Mutating a nanobody against a HEPN domain-containing protein

The target is a HEPN domain-containing protein from Aestuariivivens, possibly just one domain of it.

Target sequence: MKNQSTQLFEKAFKNLTEANKELYRPEEDIIAYSICKNSQMAIMNFLKGYLSKRGVNPDAYKTIDQLFDKCKTLNKNFEKIDLSNLNCTNHEMDSRYCHEVSKINTCFATANNLYAFLKDEKELTS

Starting nanobody, numbered sequentially along the chain: QVQLQESGGGLVQAGGSLRLTCALSERTSRIYTMGWFRQPPGKEREFVASLNWNIGTTHYTDSVKGRFTISRDNAENTLYLQMNSLKTEDTAVYYCAANAGGLPYRPSAEYYWGQGTQVTVSS

Predicted starting complex, target first:
């Protein structure tokens, strides 16, 4: 049986790998929205996983900005993570206001760097 | 500033093997894909292989699949290219590259580049 934090981290990793797989498709086949959506879902689920690990109910937070702000109050090292180049961090992920295509490379790089940060901090294991 | 330094090139007979090494001076938050390109004599630089540093997934151009293996050593910030069953058409200057922006392996991509290492495959 897996706890919520572990389930969220696994979901986040699946989102990240799906975005990475899309990056390697022929350019005419790339769905830019899919890369950025999966990258931002990865970010969201990584942050939720961290909150859950720290005993905070992640469902109380609806946006990437809200999740990230709470993570920073629990661990100042999150200040090393730069989300400033992402679009739509102040809206719910599934809202129609998040359909604008962000810079694909920025979306994926940010998600990948958050994964690396959590891995280096040894947070991705129970 | 990110700096890449290749080594391991040289002269080798067809059918032989070489291992190229690329040392990365530092990683920035923007680098997630590293790889190898090559420039054959009188031709444009072309993609050979790539690796996502954190996830570990790899991609190869068709002409090297099954013969070349890209890998990394996280502790040493080092990227490798193991080249087996070398052919004369593999003769080129080999460059280590780290993606700095844009989609990987596309005209819009930006890279940090090494200085290159010569690989010569004799018949």
């Amino acid at each position: 049986m897996k706890n919520q934090s572990t389930q969220l981290f696994e979901k986040a990793f699946k989102n990240l790998t799906e975005a990475n797989k899309e990056l390697y498709r022929p350019e005419e086949d790339i769905i830019a929205y899919s890369i950025c959506k999966n990258s931002q879902m990865a970010i969201m689920n990584f942050l939720k996983g961290y909150l859950s690990k720290r005993g905070v109910n992640p469902d109380a937070y609806k946006t990437i900005d809200q999740l990230f702000d709470k993570c920073k109050t629990l661990n100042k090292n999150f200040e090393k993570i730069d989300l400033s180049n992402l679009n739509c961090t102040n809206h719910e992920m599934d809202s129609r206001y998040c359909h604008e295509v962000s810079k694909i490379n920025t979306c994926f790089a940010t998600a990948n760097n958050l994964y690396a940060f959590l891995k280096d901090e040894k947070e991705l294991t129970s | 500033q990110v700096q890449l330094q290749e080594s391991g090139g040289g002269l080798v007979q067809a059918g032989g093997s070489l291992r190229l090494t690329c040392a990365l001076s530092e990683r920035t938050s923007r680098i997630y894909t590293m790889g190898w390109f090559r420039q054959p004599p009188g031709k444009e630089r072309e993609f050979v292989a790539s690796l996502n540093w954190n996830i570990g997934t790899t991609h190869y151009t068709d002409s090297v699949k099954g013969r070349f293996t890209i890998s990394r050593d996280n502790a040493e910030n080092t990227l490798y290219l193991q080249m087996n069953s070398l052919k004369t058409e593999d003769t080129a200057v080999y460059y280590c590259a780290a993606n700095a922006g844009g989609l990987p392996y596309r005209p819009s991509a930006e890279y940090y580049w090494g200085q290159g290492t010569q690989v010569t495959v004799s018949s």

Every structure and binding effect here is a computed prediction, not a measurement.

The first mutant is I55H, in CDR2, where the isoleucine rests against target L16 and N20. This variant is predicted to be a worse binder than the starting design, which remains the running best. It has no reliable pose, so I can only infer that a polar imidazole is a poor substitute for an aliphatic side chain beside the target's leucine.

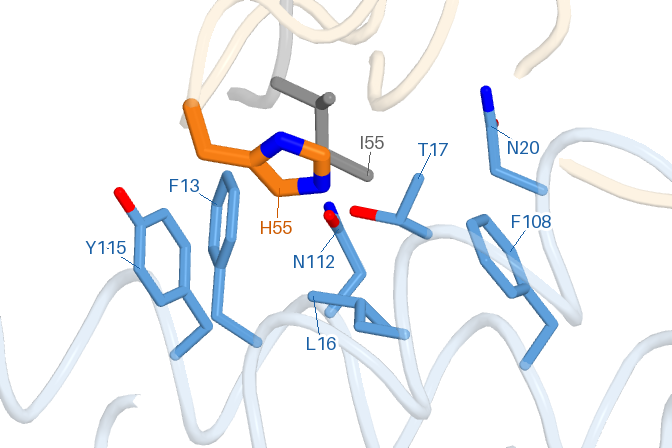
I55H near target L16, N20 and F108, with the old side chain in gray, the new one in orange and target residues in blue. Here and below, any dashes link polar atoms that lie close in one sampled model; the description keeps to bonds found in a majority of the models.

Y32D replaces a CDR1 tyrosine that hydrogen bonds to target N105 and lies against target F108, A109 and N112. The result is modelled to bind about as tightly as the running best and is not kept. The aspartate only grazes target F108 and N112, but binder S50 picks up target Y24, binder I55 reaches target F108, and the binder's G102 backbone bonds to target N105. These gains may offset the missing ring.

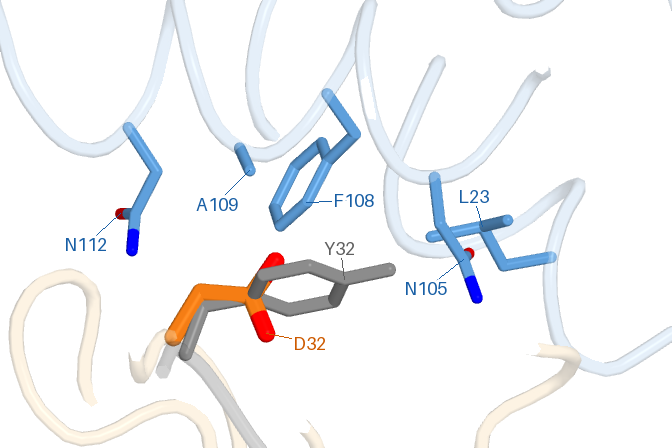
Y32D with target N105, F108, A109 and N112.

Y32E+N52D+T57V+G101P changes that same tyrosine, two CDR2 residues that hydrogen bond to target N20, and a CDR3 glycine that skims target N105. When these go into the running best, predicted binding declines. No dependable pose emerges. Two added negative charges, a lost hydroxyl and a stiffer loop are all possible causes.

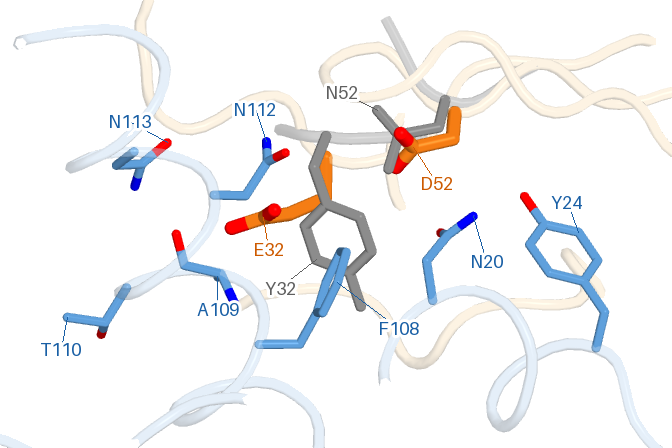
Y32E and N52D overlaid on the earlier pose, with target N20, Y24, F108 and N112.

Y105R swaps out a CDR3 tyrosine that leans on target Y24. The modelled interface is plausibly more stable, and this becomes the running best. The arginine still lies against Y24, while binder R106 gains a salt bridge to target E27 and the binder's G101 backbone bonds to target N105, though a few other contacts go. Arginine's long stem probably preserves the packing while its charge suits the nearby glutamate.

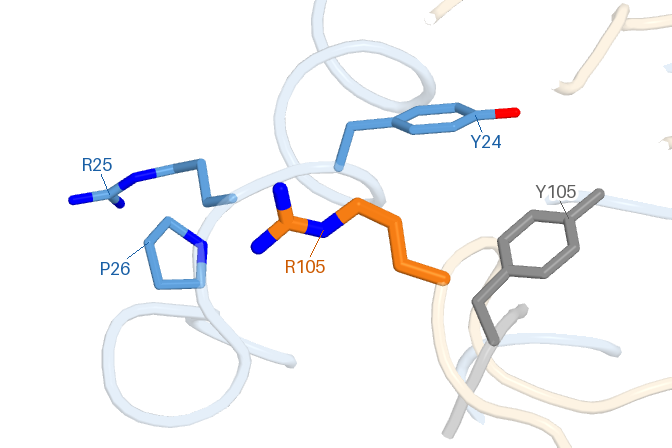
Y105R beside target Y24, R25 and P26.

Next door in CDR3, P104V replaces a proline touching target L23 and Y24. This variant is predicted to be a better binder than the running best and is carried forward. The valine keeps the L23 contact, the pose shifts, and binder N54 gains hydrogen bonds to the side chain and backbone of target N112. Releasing the proline's backbone constraint may let the whole nanobody settle differently.

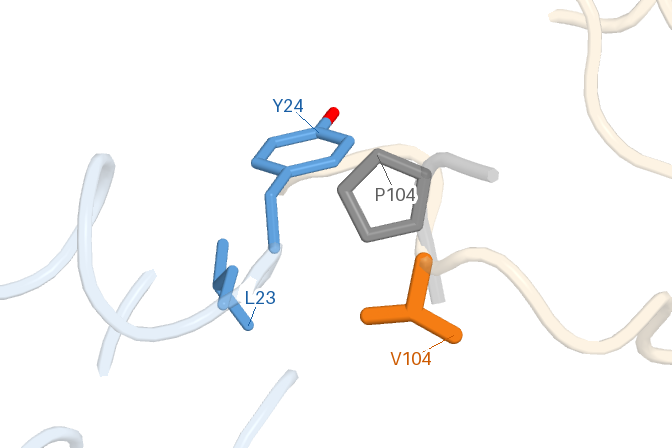
P104V with target L23 and Y24.

N54V+T57I+A100T+G101R spans CDR2 and CDR3. Binder N54 hydrogen bonds to target N112 and K119, and binder T57 to target N20, while the two CDR3 residues brush the surface around target A109. The combination is expected to bind more loosely than the running best. The new V54 touches target Y115 and A116, I57 meets target T17, T100 grazes target N113, and R101 rests on target A109. Several hydrogen bonds vanish and larger residues may disturb CDR3, but no single mutation can be blamed.

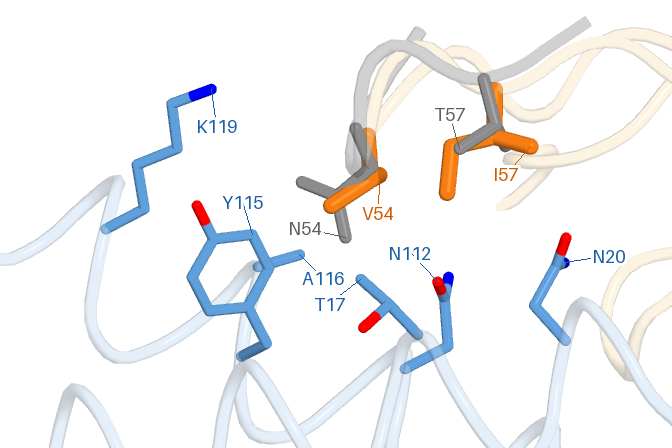
N54V and T57I with target T17, N20, N112, Y115 and K119.

Y111F removes the hydroxyl from a CDR3 tyrosine that only just reaches target N105. With it in the running best, computed binding declines. The phenylalanine makes the same marginal contact, yet binder N54 loses its bond to the target N112 backbone and binder V104 leaves target L23. The local contact doesn't explain this, though the hydroxyl might support the loop's shape.

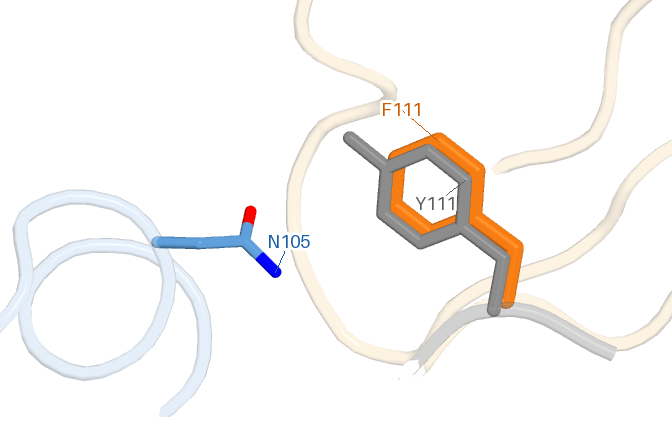
Y111F near target N105.

I31R alters a CDR1 residue with no consistent target contact. The predicted interface is plausibly as stable as before, so the running best is unchanged. The arginine hydrogen bonds to and lies along target N113, and its backbone bonds to target N112. The cost of ordering and desolvating a flexible, charged side chain may cancel those gains.

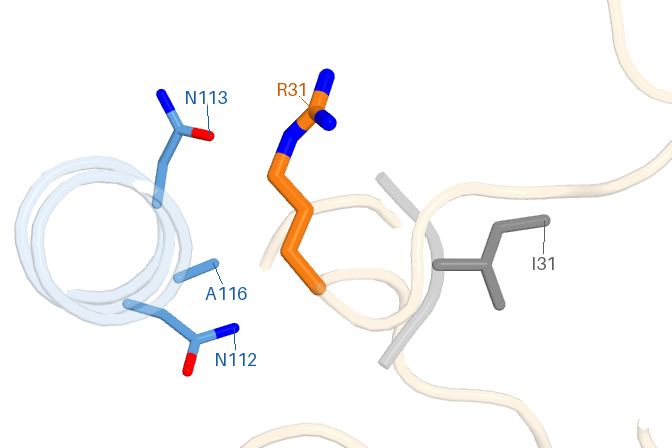
I31R with target N112, N113 and A116.

I31R+N54V+I55L+L103I combines two earlier mutations with two isomer swaps. Binder I31 is free of the target, N54 bonds to target N112 and K119, I55 sits among target F13, L16, N20 and F108, and the backbone of CDR3's L103 bonds to target Y24. This variant is predicted to be a better binder than the running best, and all four are kept.

Binder L55 adds target Y115 to the isoleucine's contacts, V54 covers target Y115, A116 and K119, and I103 presses on target L23 and Y24. Binder N52 and the R31 backbone now supply hydrogen bonds to target N112. Broader hydrophobic packing is a likely reason, but the credit belongs to the set, since I31R alone is neutral and N54V also appears in a losing combination.

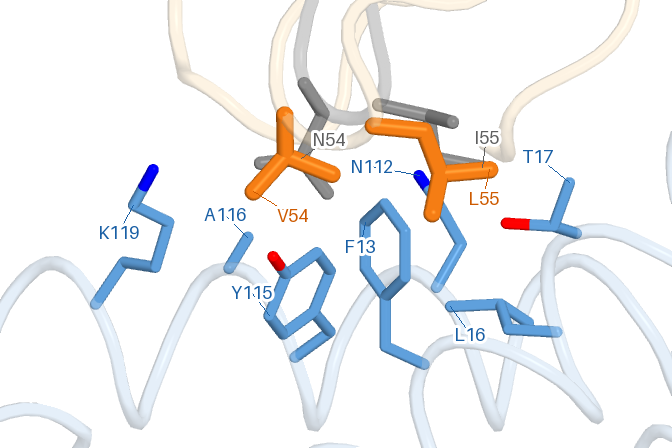
I55L and N54V with target F13, L16, Y115, A116 and K119.

S50W+I103L replaces a CDR2 serine that touches and hydrogen bonds to target Y24, and reverts the isoleucine lying on target L23 and Y24. The result is modelled to bind far more loosely than the running best. The tryptophan contacts Y24 without the hydrogen bond, the leucine hardly reaches it, and binder L55 comes off target F108. Extra bulk at 50, a poorer fit at 103, or both may unseat the interface.

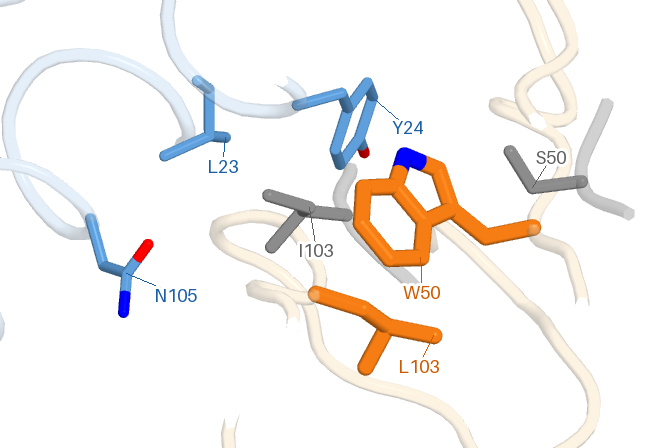
I103L and S50W with target L23, Y24 and N105.

A109G trims a binder CDR3 alanine that has no lasting contact with the target. When it enters the running best, predicted binding improves, so it stays. The glycine makes no steady contact either, but binder I103 gains one with target F108. The effect is presumably indirect, perhaps through added loop flexibility.

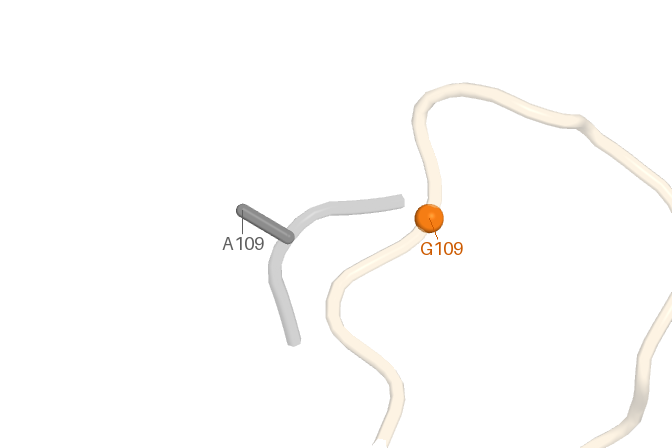
A109G with the two binders superimposed and no target residue close enough to draw.

P107S changes another CDR3 residue that stays clear of the target. The computed interface is plausibly as stable as before, and the proline is retained. The serine also finds no regular partner, which suggests that loosening this loop does not help everywhere.

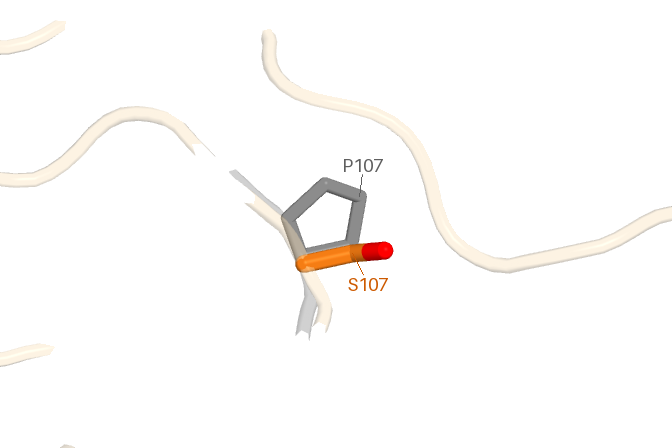
P107S, with no target residue close enough to draw.

R31K+S50F+H59L+R106F involves all three CDRs. The binder's R31 backbone bonds to target N112, S50 bonds to target Y24, H59 bonds to target N20 while touching Y24, and R106 grazes target E27. This variant is predicted to be a far worse binder than the running best. Binder K31 keeps the backbone bond and F106 rests on target E27, but F50 and L59 lose their hydrogen bonds, and L55 again leaves target F108. Both mutants with an aromatic at 50 fare badly, which hints at crowding, although neither isolates it.

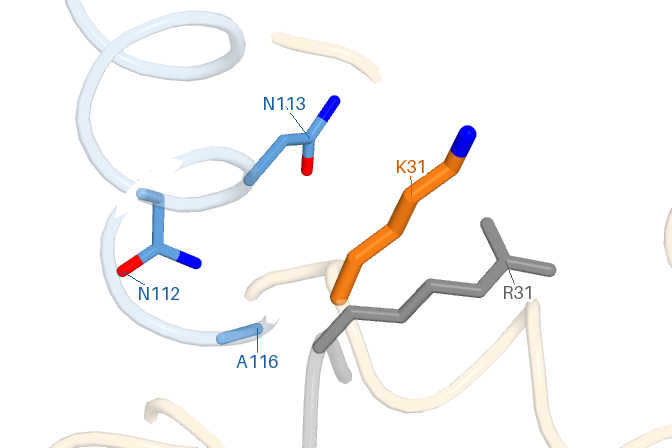
R31K with target N112, N113 and A116.

T33A+T57I replaces a CDR1 threonine that skims target Y24 and the CDR2 threonine bonded to target N20. The pair is expected to bind more tightly than the running best and is carried forward. Binder A33 has no steady contact, I57 settles on target T17, and framework F47 now meets target Y24. Added nonpolar contact may outweigh the lost bond. T57I also appears in an earlier losing set, so either context matters or T33A provides the gain.

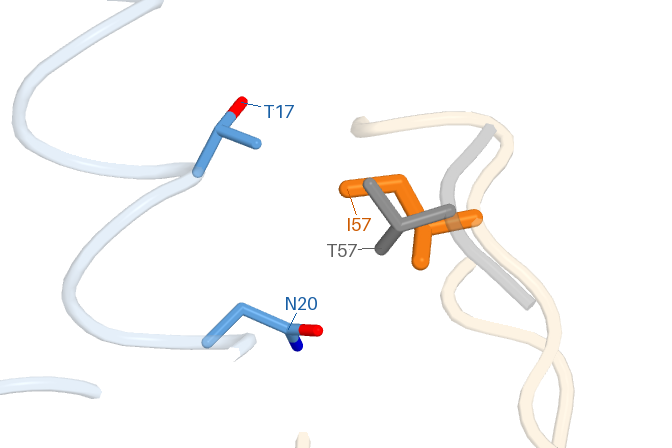
T57I with target T17 and N20.

N52S+V54T+L55F+G101P changes the asparagine bonded to target N112, the valine on target Y115, A116 and K119, the leucine in the patch around target F13 and L16, and the glycine skirting target F108 and A109. With these in the running best, predicted binding declines sharply. There is no trustworthy pose to explain it, but added polarity at 54, bulk at 55 or rigidity at 101 could contribute, as could the shorter reach at 52.

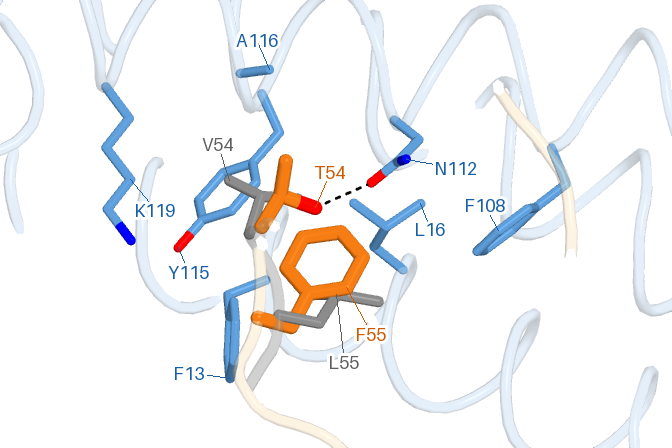
L55F and V54T with target F13, L16, F108, Y115 and K119.

The overall best design carries I31R+T33A+N54V+I55L+T57I+L103I+P104V+Y105R+A109G. It is predicted to bind far better than the start, with a confidently modelled interface.

Final sequence: QVQLQESGGGLVQAGGSLRLTCALSERTSRRYAMGWFRQPPGKEREFVASLNWVLGITHYTDSVKGRFTISRDNAENTLYLQMNSLKTEDTAVYYCAANAGGIVRRPSGEYYWGQGTQVTVSS

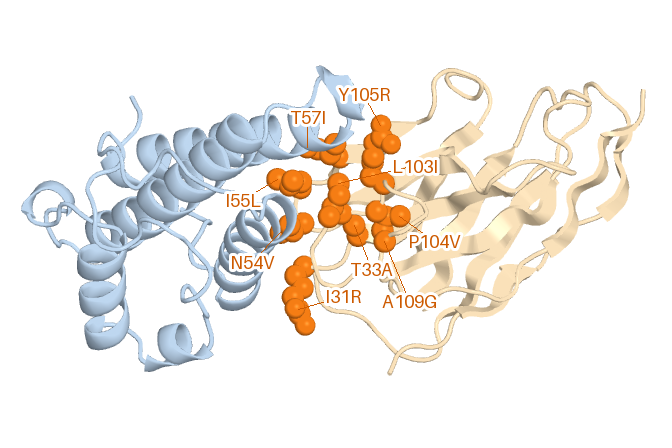
The whole final complex, with the target in pale blue, the binder in pale orange and side chains that differ from the start as orange spheres.

For this target, the predictions favor aliphatic side chains in CDR2: leucine at 55 against target F13, L16, F108 and Y115, valine at 54 over target Y115, A116 and K119, and isoleucine at 57 on target T17. All three are supported only in combinations. Target Y24 is the other hub, surrounded by binder F47, a small hydrogen-bonding S50, H59, I103, the V104 backbone and R105. Single mutations support valine at 104, arginine at 105 and, away from the interface, glycine at 109.

Around that packing, the models favor polar partners: binder N52 and the R31 backbone for target N112, binder H59 for target N20, and binder R30 and R106 for salt bridges to target D120 and E27 respectively. They argue against histidine at binder position 55 and against removing the Y111 hydroxyl. Aromatics at 50 and replacements for G101 also look best avoided, though that evidence comes only from mutants with several changes.